# An antibody Fv against YneJ: reading substitutions at the interface

The surface this antibody covers is a largely helical face of YneJ, a transcriptional regulator from Enterobacteriaceae. It takes in the start of the chain, a group of aromatic side chains, and a helix end that runs into a loop.

Target sequence: MDLTQLEMFNAVAEAGSITQAAAIVHRVPSNLTTRLRQLETELGVDLFIRENQRLRLSPAGHNFLRYSQQFSR

Starting binder: VH: QLQLQESGPGLVKPSETLTLTCTVSGGSISRLFVRWVWIRQPPGKGLEWIGHILLGIFINYNPSLKSRVTVSVDTSKNQFSLKLNSVAATDTALYYCARRDLLSEYRTIDIWGQGTLVTVSS VL: QSALTQPASVSGSPGQSITISCTGTSSDIGDYNSVSWYQQHPGKAPELMIYKDSNRASGVSDRFSGSKSGNTASLTISGLQAEDEADYYCSSDARDYGYVFGGGTKLTVL

Predicted structure:
């Protein structure tokens, strides 16, 4: 886990979209998907869920966001 | 330096509950992004992951043990614990606690306790 | 059976090189998983040798090297020495958010 992955996570949590978050952090969408999947694997939890074709934080994602924002500041 | 020490009974009767405690010294159990791990090794056999806990709330268990196992953290005692219900002879093993620091260079299990032998026998 | 497959034993003579394989499913060993290797001498706790597929832990001899290709990880020990006689385990972050060990490999130095 590194600062770049936390920044990507924060961007997706705010934007609700991989594509929009990728633009915000100046990366390609496939890079964000890969890096966030690695983060989820390392943490052992799903941080996002798909509901009606939308991406939103899981319960674990909401809890993790507090720590991610605190560490990233 | 961080050290881990397992404690608990050496002998447990079949069908009873095994409770083990790991005491963390030289560091805080509340350190962010540190995963606390339980692993066992039956005599003469390989390592088996039991479960782990992150931030006191993100828990994963080995599916083969999930119905019988609980892992928890007690921050006031700087300890984490394993509870294994309904033990049988096949639960006889050396039990290790371990640490995985997700922010470290290693990002894997890098510190192990010495292990404590638990025998299940009547 | 463990989720990661290792040979039960390997042997070699002093000075030789040996390789221990660790094979899993794409969920257990792939692009998203980090593989680690542990050495365990009799009566002792396992000790980290390799992390992140190929990196040596602090104090580990450069005779030990790790690699990963496809769904197989490998530990290579060159210049084999008597003290290398031990059990070796691979491990991975399983894709279903678990953690898995290989079945272990007993290395005998002849």

Numbering is sequential along each chain. Binder residues are marked heavy or light, and all others are the target's. Every structure and change in binding described here is computed, not measured. Each design is compared with the incumbent, the best so far, and its substitutions carry forward only if it wins.

## 1. Heavy L55V/L102K

Q: What does heavy L55V/L102K do to the interaction?

A: It is predicted to loosen it. In the incumbent, heavy L55 rests against Y67, while heavy L102 lies against E42 and shares a backbone hydrogen bond with M1. Valine shortens one leucine and lysine gives the other a charge. The variant cannot be placed reliably, so the cause stays open.

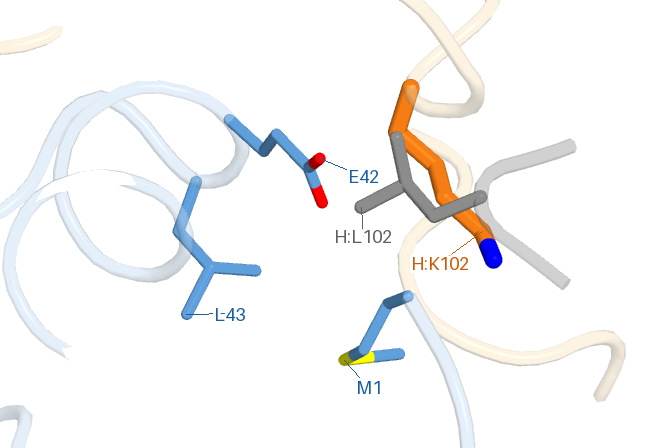
Heavy L102K near M1, E42 and L43, with the old side chain gray, the new one orange and target residues blue. The close-ups each come from a single predicted structure, whose polar contacts are dashed; the description keeps to bonds found in a majority of the models.

## 2. Heavy I57S/F58L

Q: Does heavy I57S/F58L make a better binder?

A: No, a worse one is predicted. Both original side chains touch N63, and heavy F58 also meets A60. Shrinking them together may remove useful packing, but there is no dependable model of the new contacts.

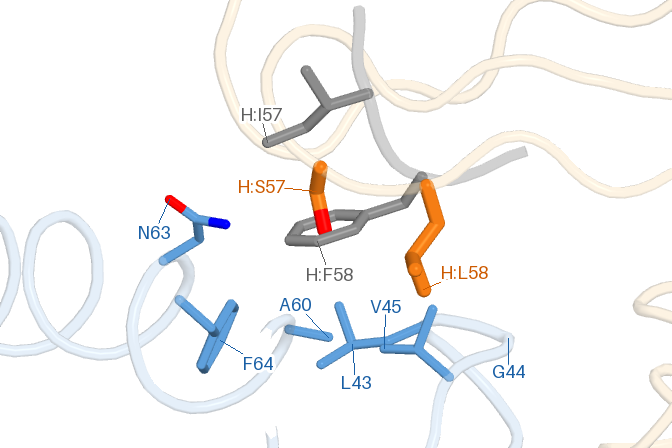
Heavy I57S/F58L laid onto the earlier design's pose, near G44, V45, A60, N63 and F64.

## 3. Heavy L102S/light R95V

Q: What is the expected effect of heavy L102S/light R95V?

A: It is expected to diminish binding. Light R95V removes a positive charge near the like-charged R37, while heavy L102S removes the bulk that lies against E42. The new arrangement is uncertain. Together with design 1, this suggests that heavy L102 matters, though neither isolates it.

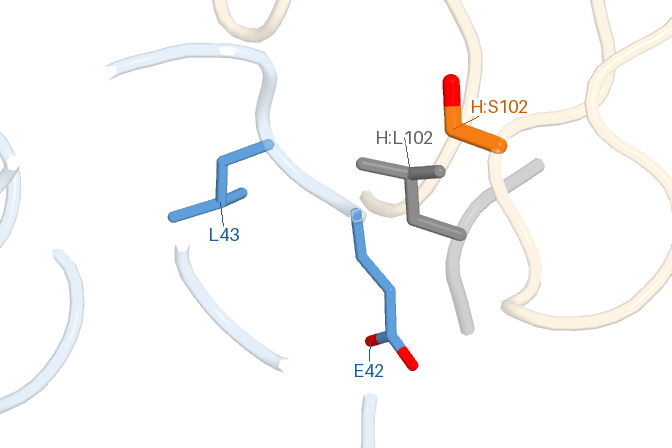
Heavy L102S beside E42 and L43.

## 4. Heavy L103F

Q: Were the binder to carry heavy L103F, how would it fare?

A: Better than the incumbent, by prediction, and the substitution is kept. Leucine at this CDR-H3 position touches M1 and F71. Phenylalanine also reaches D2, L3 and L6, so its ring probably fills this mostly nonpolar patch more fully. Elsewhere, heavy F58 loses touch with A60 and N63.

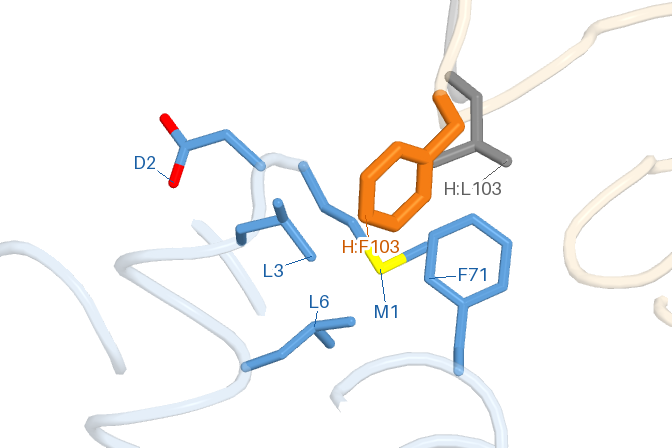
Heavy L103F among M1, D2, L3, L6 and F71.

## 5. Heavy R107N/light A57P

Q: What does heavy R107N/light A57P do to the interaction?

A: It tightens the modelled interaction, and both carry forward. Heavy R107 leans on M1, whereas the shorter, neutral asparagine hydrogen-bonds to E42. That bond is a plausible cause. Light position 57 makes no lasting contact before or after, but an indirect contribution remains possible.

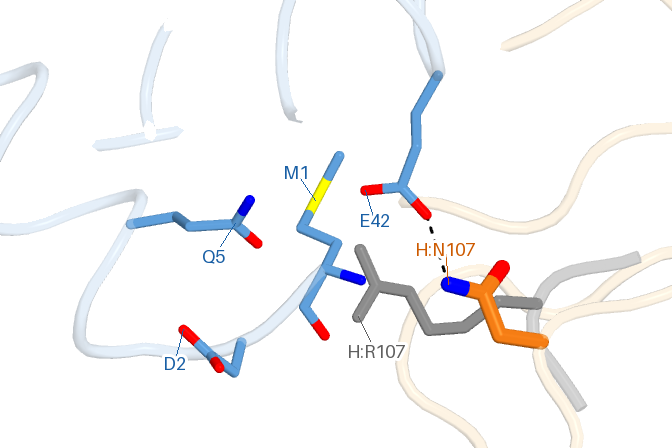
Heavy R107N with M1, D2, Q5 and E42.

## 6. Heavy F33E/N107K

Q: Does heavy F33E/N107K improve the binder?

A: No, it is predicted to be far worse. Heavy F33 sits among M1, L6, F64, Y67 and F71, where burying a charged glutamate should be costly. Lysine meanwhile replaces the asparagine bonded to E42. With no trustworthy structure for the variant, the loss cannot be divided between them.

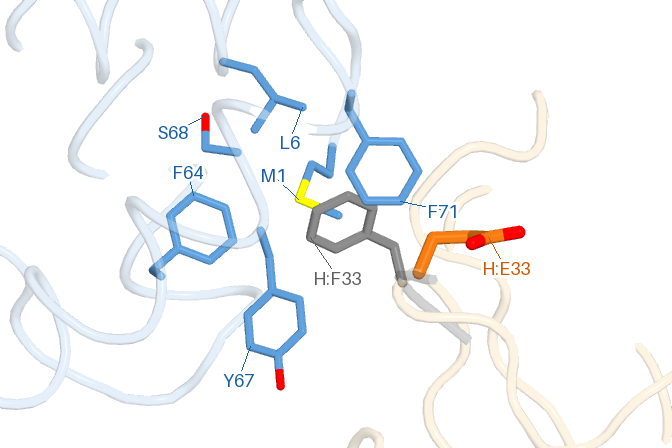
Heavy F33E among M1, L6, F64, Y67 and F71.

## 7. Heavy F58A/light D93N

Q: What effect is expected from heavy F58A/light D93N?

A: It is expected to enhance binding, and both are kept. Heavy F58 now lies against V45 and F64, and alanine retains only V45. However, heavy G56 gains a backbone hydrogen bond to N63 and heavy N60 settles against G44, so less bulk may let CDR-H2 seat better. Light D93N removes a charge and a glancing contact with T41, and its share is unknown.

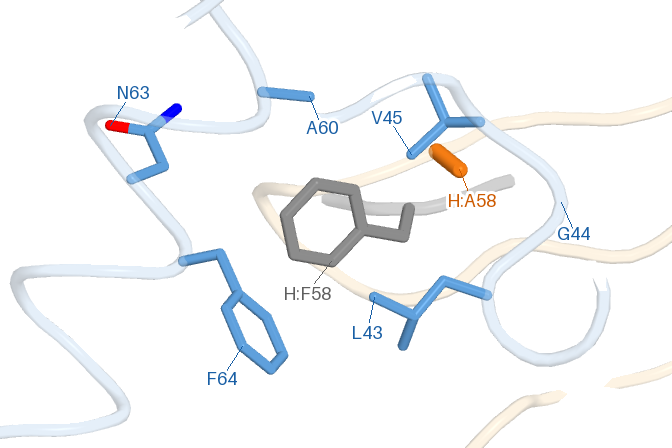
Heavy F58A near G44, V45, N63 and F64.

## 8. Heavy F33N

Q: How would a binder carrying heavy F33N fare?

A: Far worse than the incumbent, as computed. Phenylalanine contacts M1, F64, Y67 and F71, but asparagine keeps only Y67. Heavy L32 also loses F71 and heavy I57 loses Y67, though heavy L54 gains L43. A small polar side chain apparently cannot fill this hydrophobic pocket.

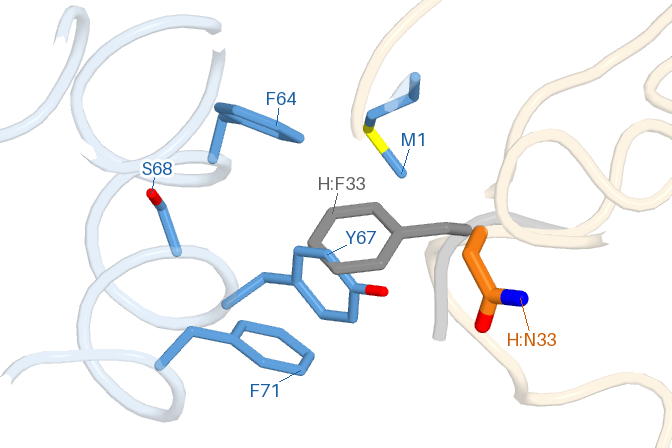
Heavy F33N among M1, F64, Y67 and F71.

## 9. Heavy A58G/S104T

Q: What does heavy A58G/S104T do to the interaction?

A: It loosens the predicted interaction. Without alanine's methyl group, heavy G58 only grazes V45, and heavy L102 stops packing against M1. Heavy position 104 has no persistent contact in either form. Lost packing or a floppier loop could be responsible, though threonine may also contribute.

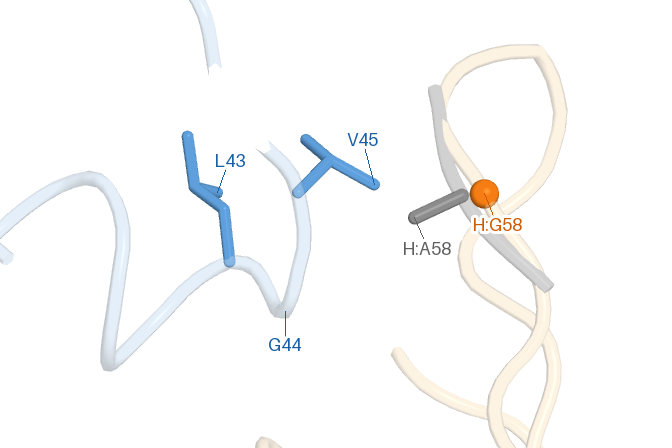
Heavy A58G beside L43, G44 and V45.

## 10. Heavy R35K/light Y97S

Q: Does heavy R35K/light Y97S make a better binder?

A: Yes, by prediction, and it becomes the incumbent. Lysine keeps arginine's hydrogen bond to the E42 backbone but drops that to L43. Serine keeps tyrosine's contact with G44 but gives up T41. Heavy L54 gains packing on L43. Smaller side chains may ease the fit, but the contacts do not clearly explain the gain.

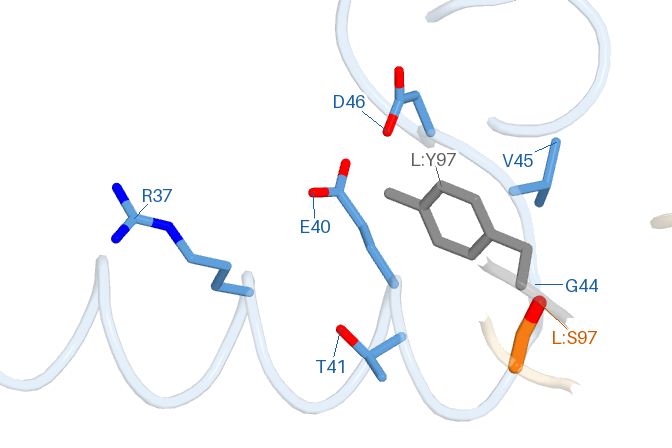
Light Y97S near R37, T41, G44 and D46.

## 11. Heavy F103W/N107H

Q: What is the expected effect of heavy F103W/N107H?

A: Weaker binding is expected. Tryptophan reaches the same residues as phenylalanine. Histidine still bonds to E42, adds a bond to the M1 backbone, and packs against both. Heavy K35, light D31 and light Y32 gain contacts, while heavy L102 loses its packing on M1. Crowding near M1 is possible, but the contacts leave the result largely unexplained.

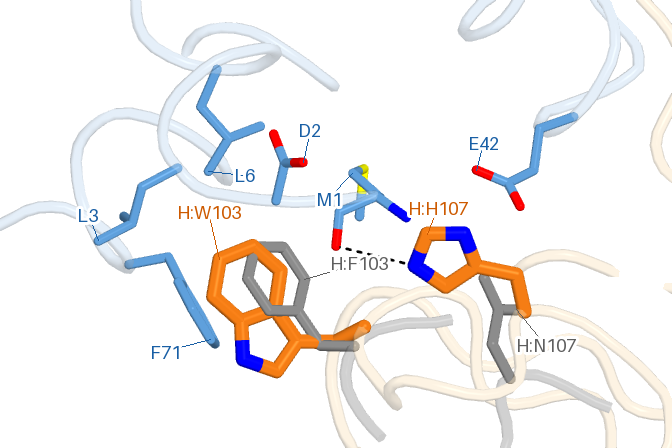
Heavy F103W/N107H with M1, D2, L3, L6, E42 and F71.

## 12. Heavy N107Y/light S97Y

Q: Were the binder to carry heavy N107Y/light S97Y, how would it fare?

A: Likely worse than the incumbent, as modelled. Heavy Y107 presses against E42 without asparagine's hydrogen bond. Light Y97 bonds to R37 and D46 and spreads from G44 onto E40, T41, V45 and D46, while light Y32 gains T34 and R37. The lost bond to E42 may outweigh this wider footprint.

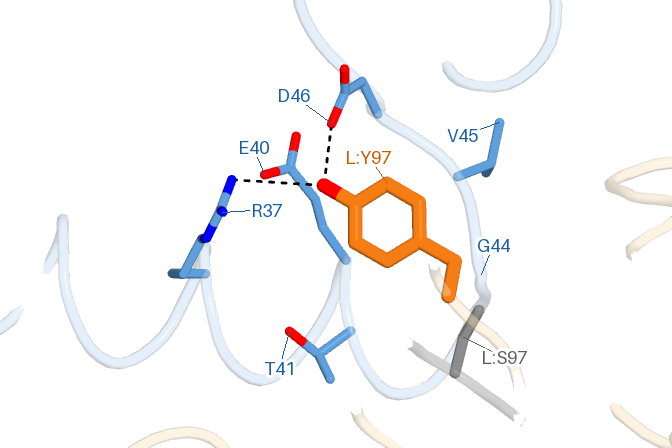
Light S97Y near R37, E40, T41, G44, V45 and D46.

## 13. Heavy L32H/L54Y

Q: What does heavy L32H/L54Y do to the interaction?

A: It is computed to loosen it. Heavy L32 lies across Y67, Q70 and F71, whereas histidine keeps Y67, hydrogen-bonds to Q70 and leaves F71. Heavy Y54 meets L43 just as leucine does. Heavy K35 gains L43, and heavy L55 gains a backbone bond to Y67. Reduced nonpolar cover of F71 is one possible cause.

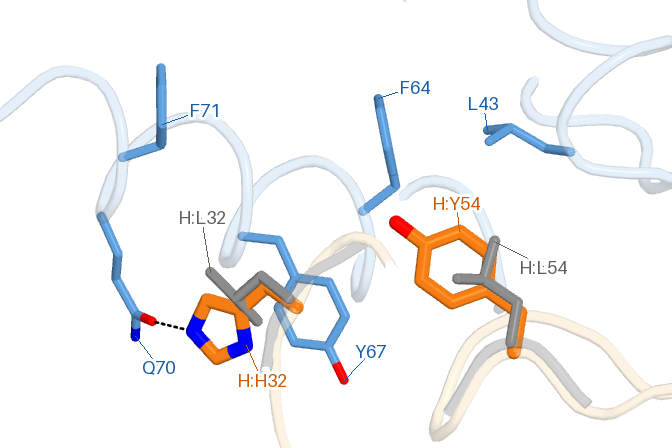
Heavy L32H/L54Y with L43, F64, Y67, Q70 and F71.

## 14. Heavy L55N/N60V

Q: Does heavy L55N/N60V improve the binder?

A: No, the prediction is far worse. Valine cannot form heavy N60's side-chain hydrogen bond to the G44 backbone, and merely brushes L43, G44 and V45. Heavy position 55 skims Y67 either way. Heavy G56 loses its bond to N63, though heavy K35 gains L43. Losing these bonds probably unseats CDR-H2.

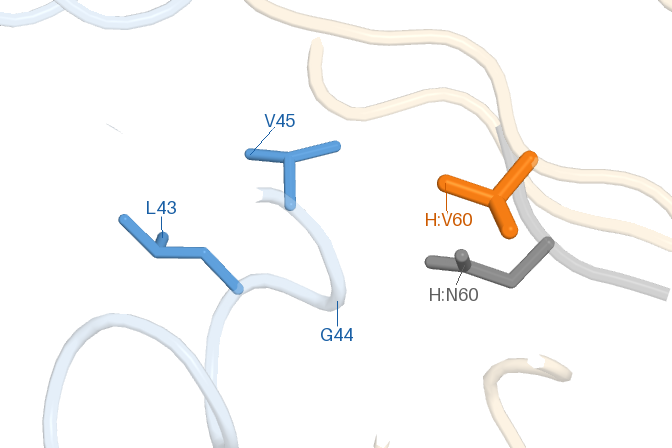
Heavy N60V beside L43, G44 and V45.

## 15. Heavy F33L

Q: What effect is expected from heavy F33L?

A: It is expected to diminish binding. Leucine holds M1, F64 and F71 but loses Y67. The penalty is milder than with asparagine, suggesting that hydrophobicity does part of the job and the broad ring does the rest.

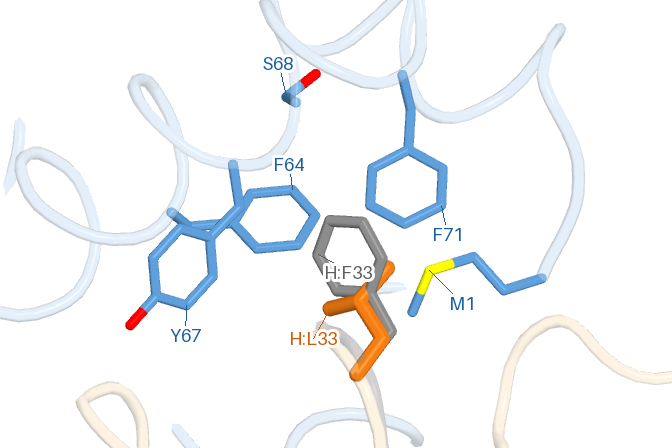
Heavy F33L among M1, F64, Y67 and F71.

## The best design

The last incumbent, design 10, carries heavy R35K/F58A/L103F/R107N and light A57P/D93N/Y97S. It is predicted to bind far better than the start, with a confidently modelled interface.

Final binder: VH: QLQLQESGPGLVKPSETLTLTCTVSGGSISRLFVKWVWIRQPPGKGLEWIGHILLGIAINYNPSLKSRVTVSVDTSKNQFSLKLNSVAATDTALYYCARRDLFSEYNTIDIWGQGTLVTVSS VL: QSALTQPASVSGSPGQSITISCTGTSSDIGDYNSVSWYQQHPGKAPELMIYKDSNRPSGVSDRFSGSKSGNTASLTISGLQAEDEADYYCSSNARDSGYVFGGGTKLTVL

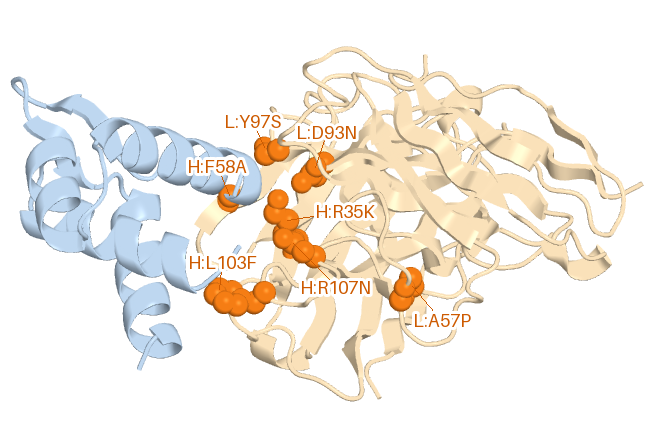
The final complex, with the target pale blue, the binder pale orange and side chains that differ from the start as orange spheres.

## What YneJ wants from a binder

The predictions favor phenylalanine at heavy 33 and heavy 103, covering the nonpolar surface formed by M1, L3, L6, F64, Y67 and F71. Single substitutions support both choices.

The other preferences rest on paired substitutions and are less certain. Leucine suits heavy 32 and heavy 102, beside the rings. Around E42, the favored design has hydrogen bonds from heavy K35 and heavy N107, and a salt bridge from the unvaried heavy R100. At the G44 and V45 loop, the predictions favor a backbone-binding asparagine at heavy 60, with a small alanine at heavy 58 and serine at light 97.

They argue against polar or charged residues at heavy 33 and heavy 102, glycine at heavy 58, valine at heavy 60, and long or bulky side chains at heavy 107. Extra contacts alone do not ensure better predicted binding.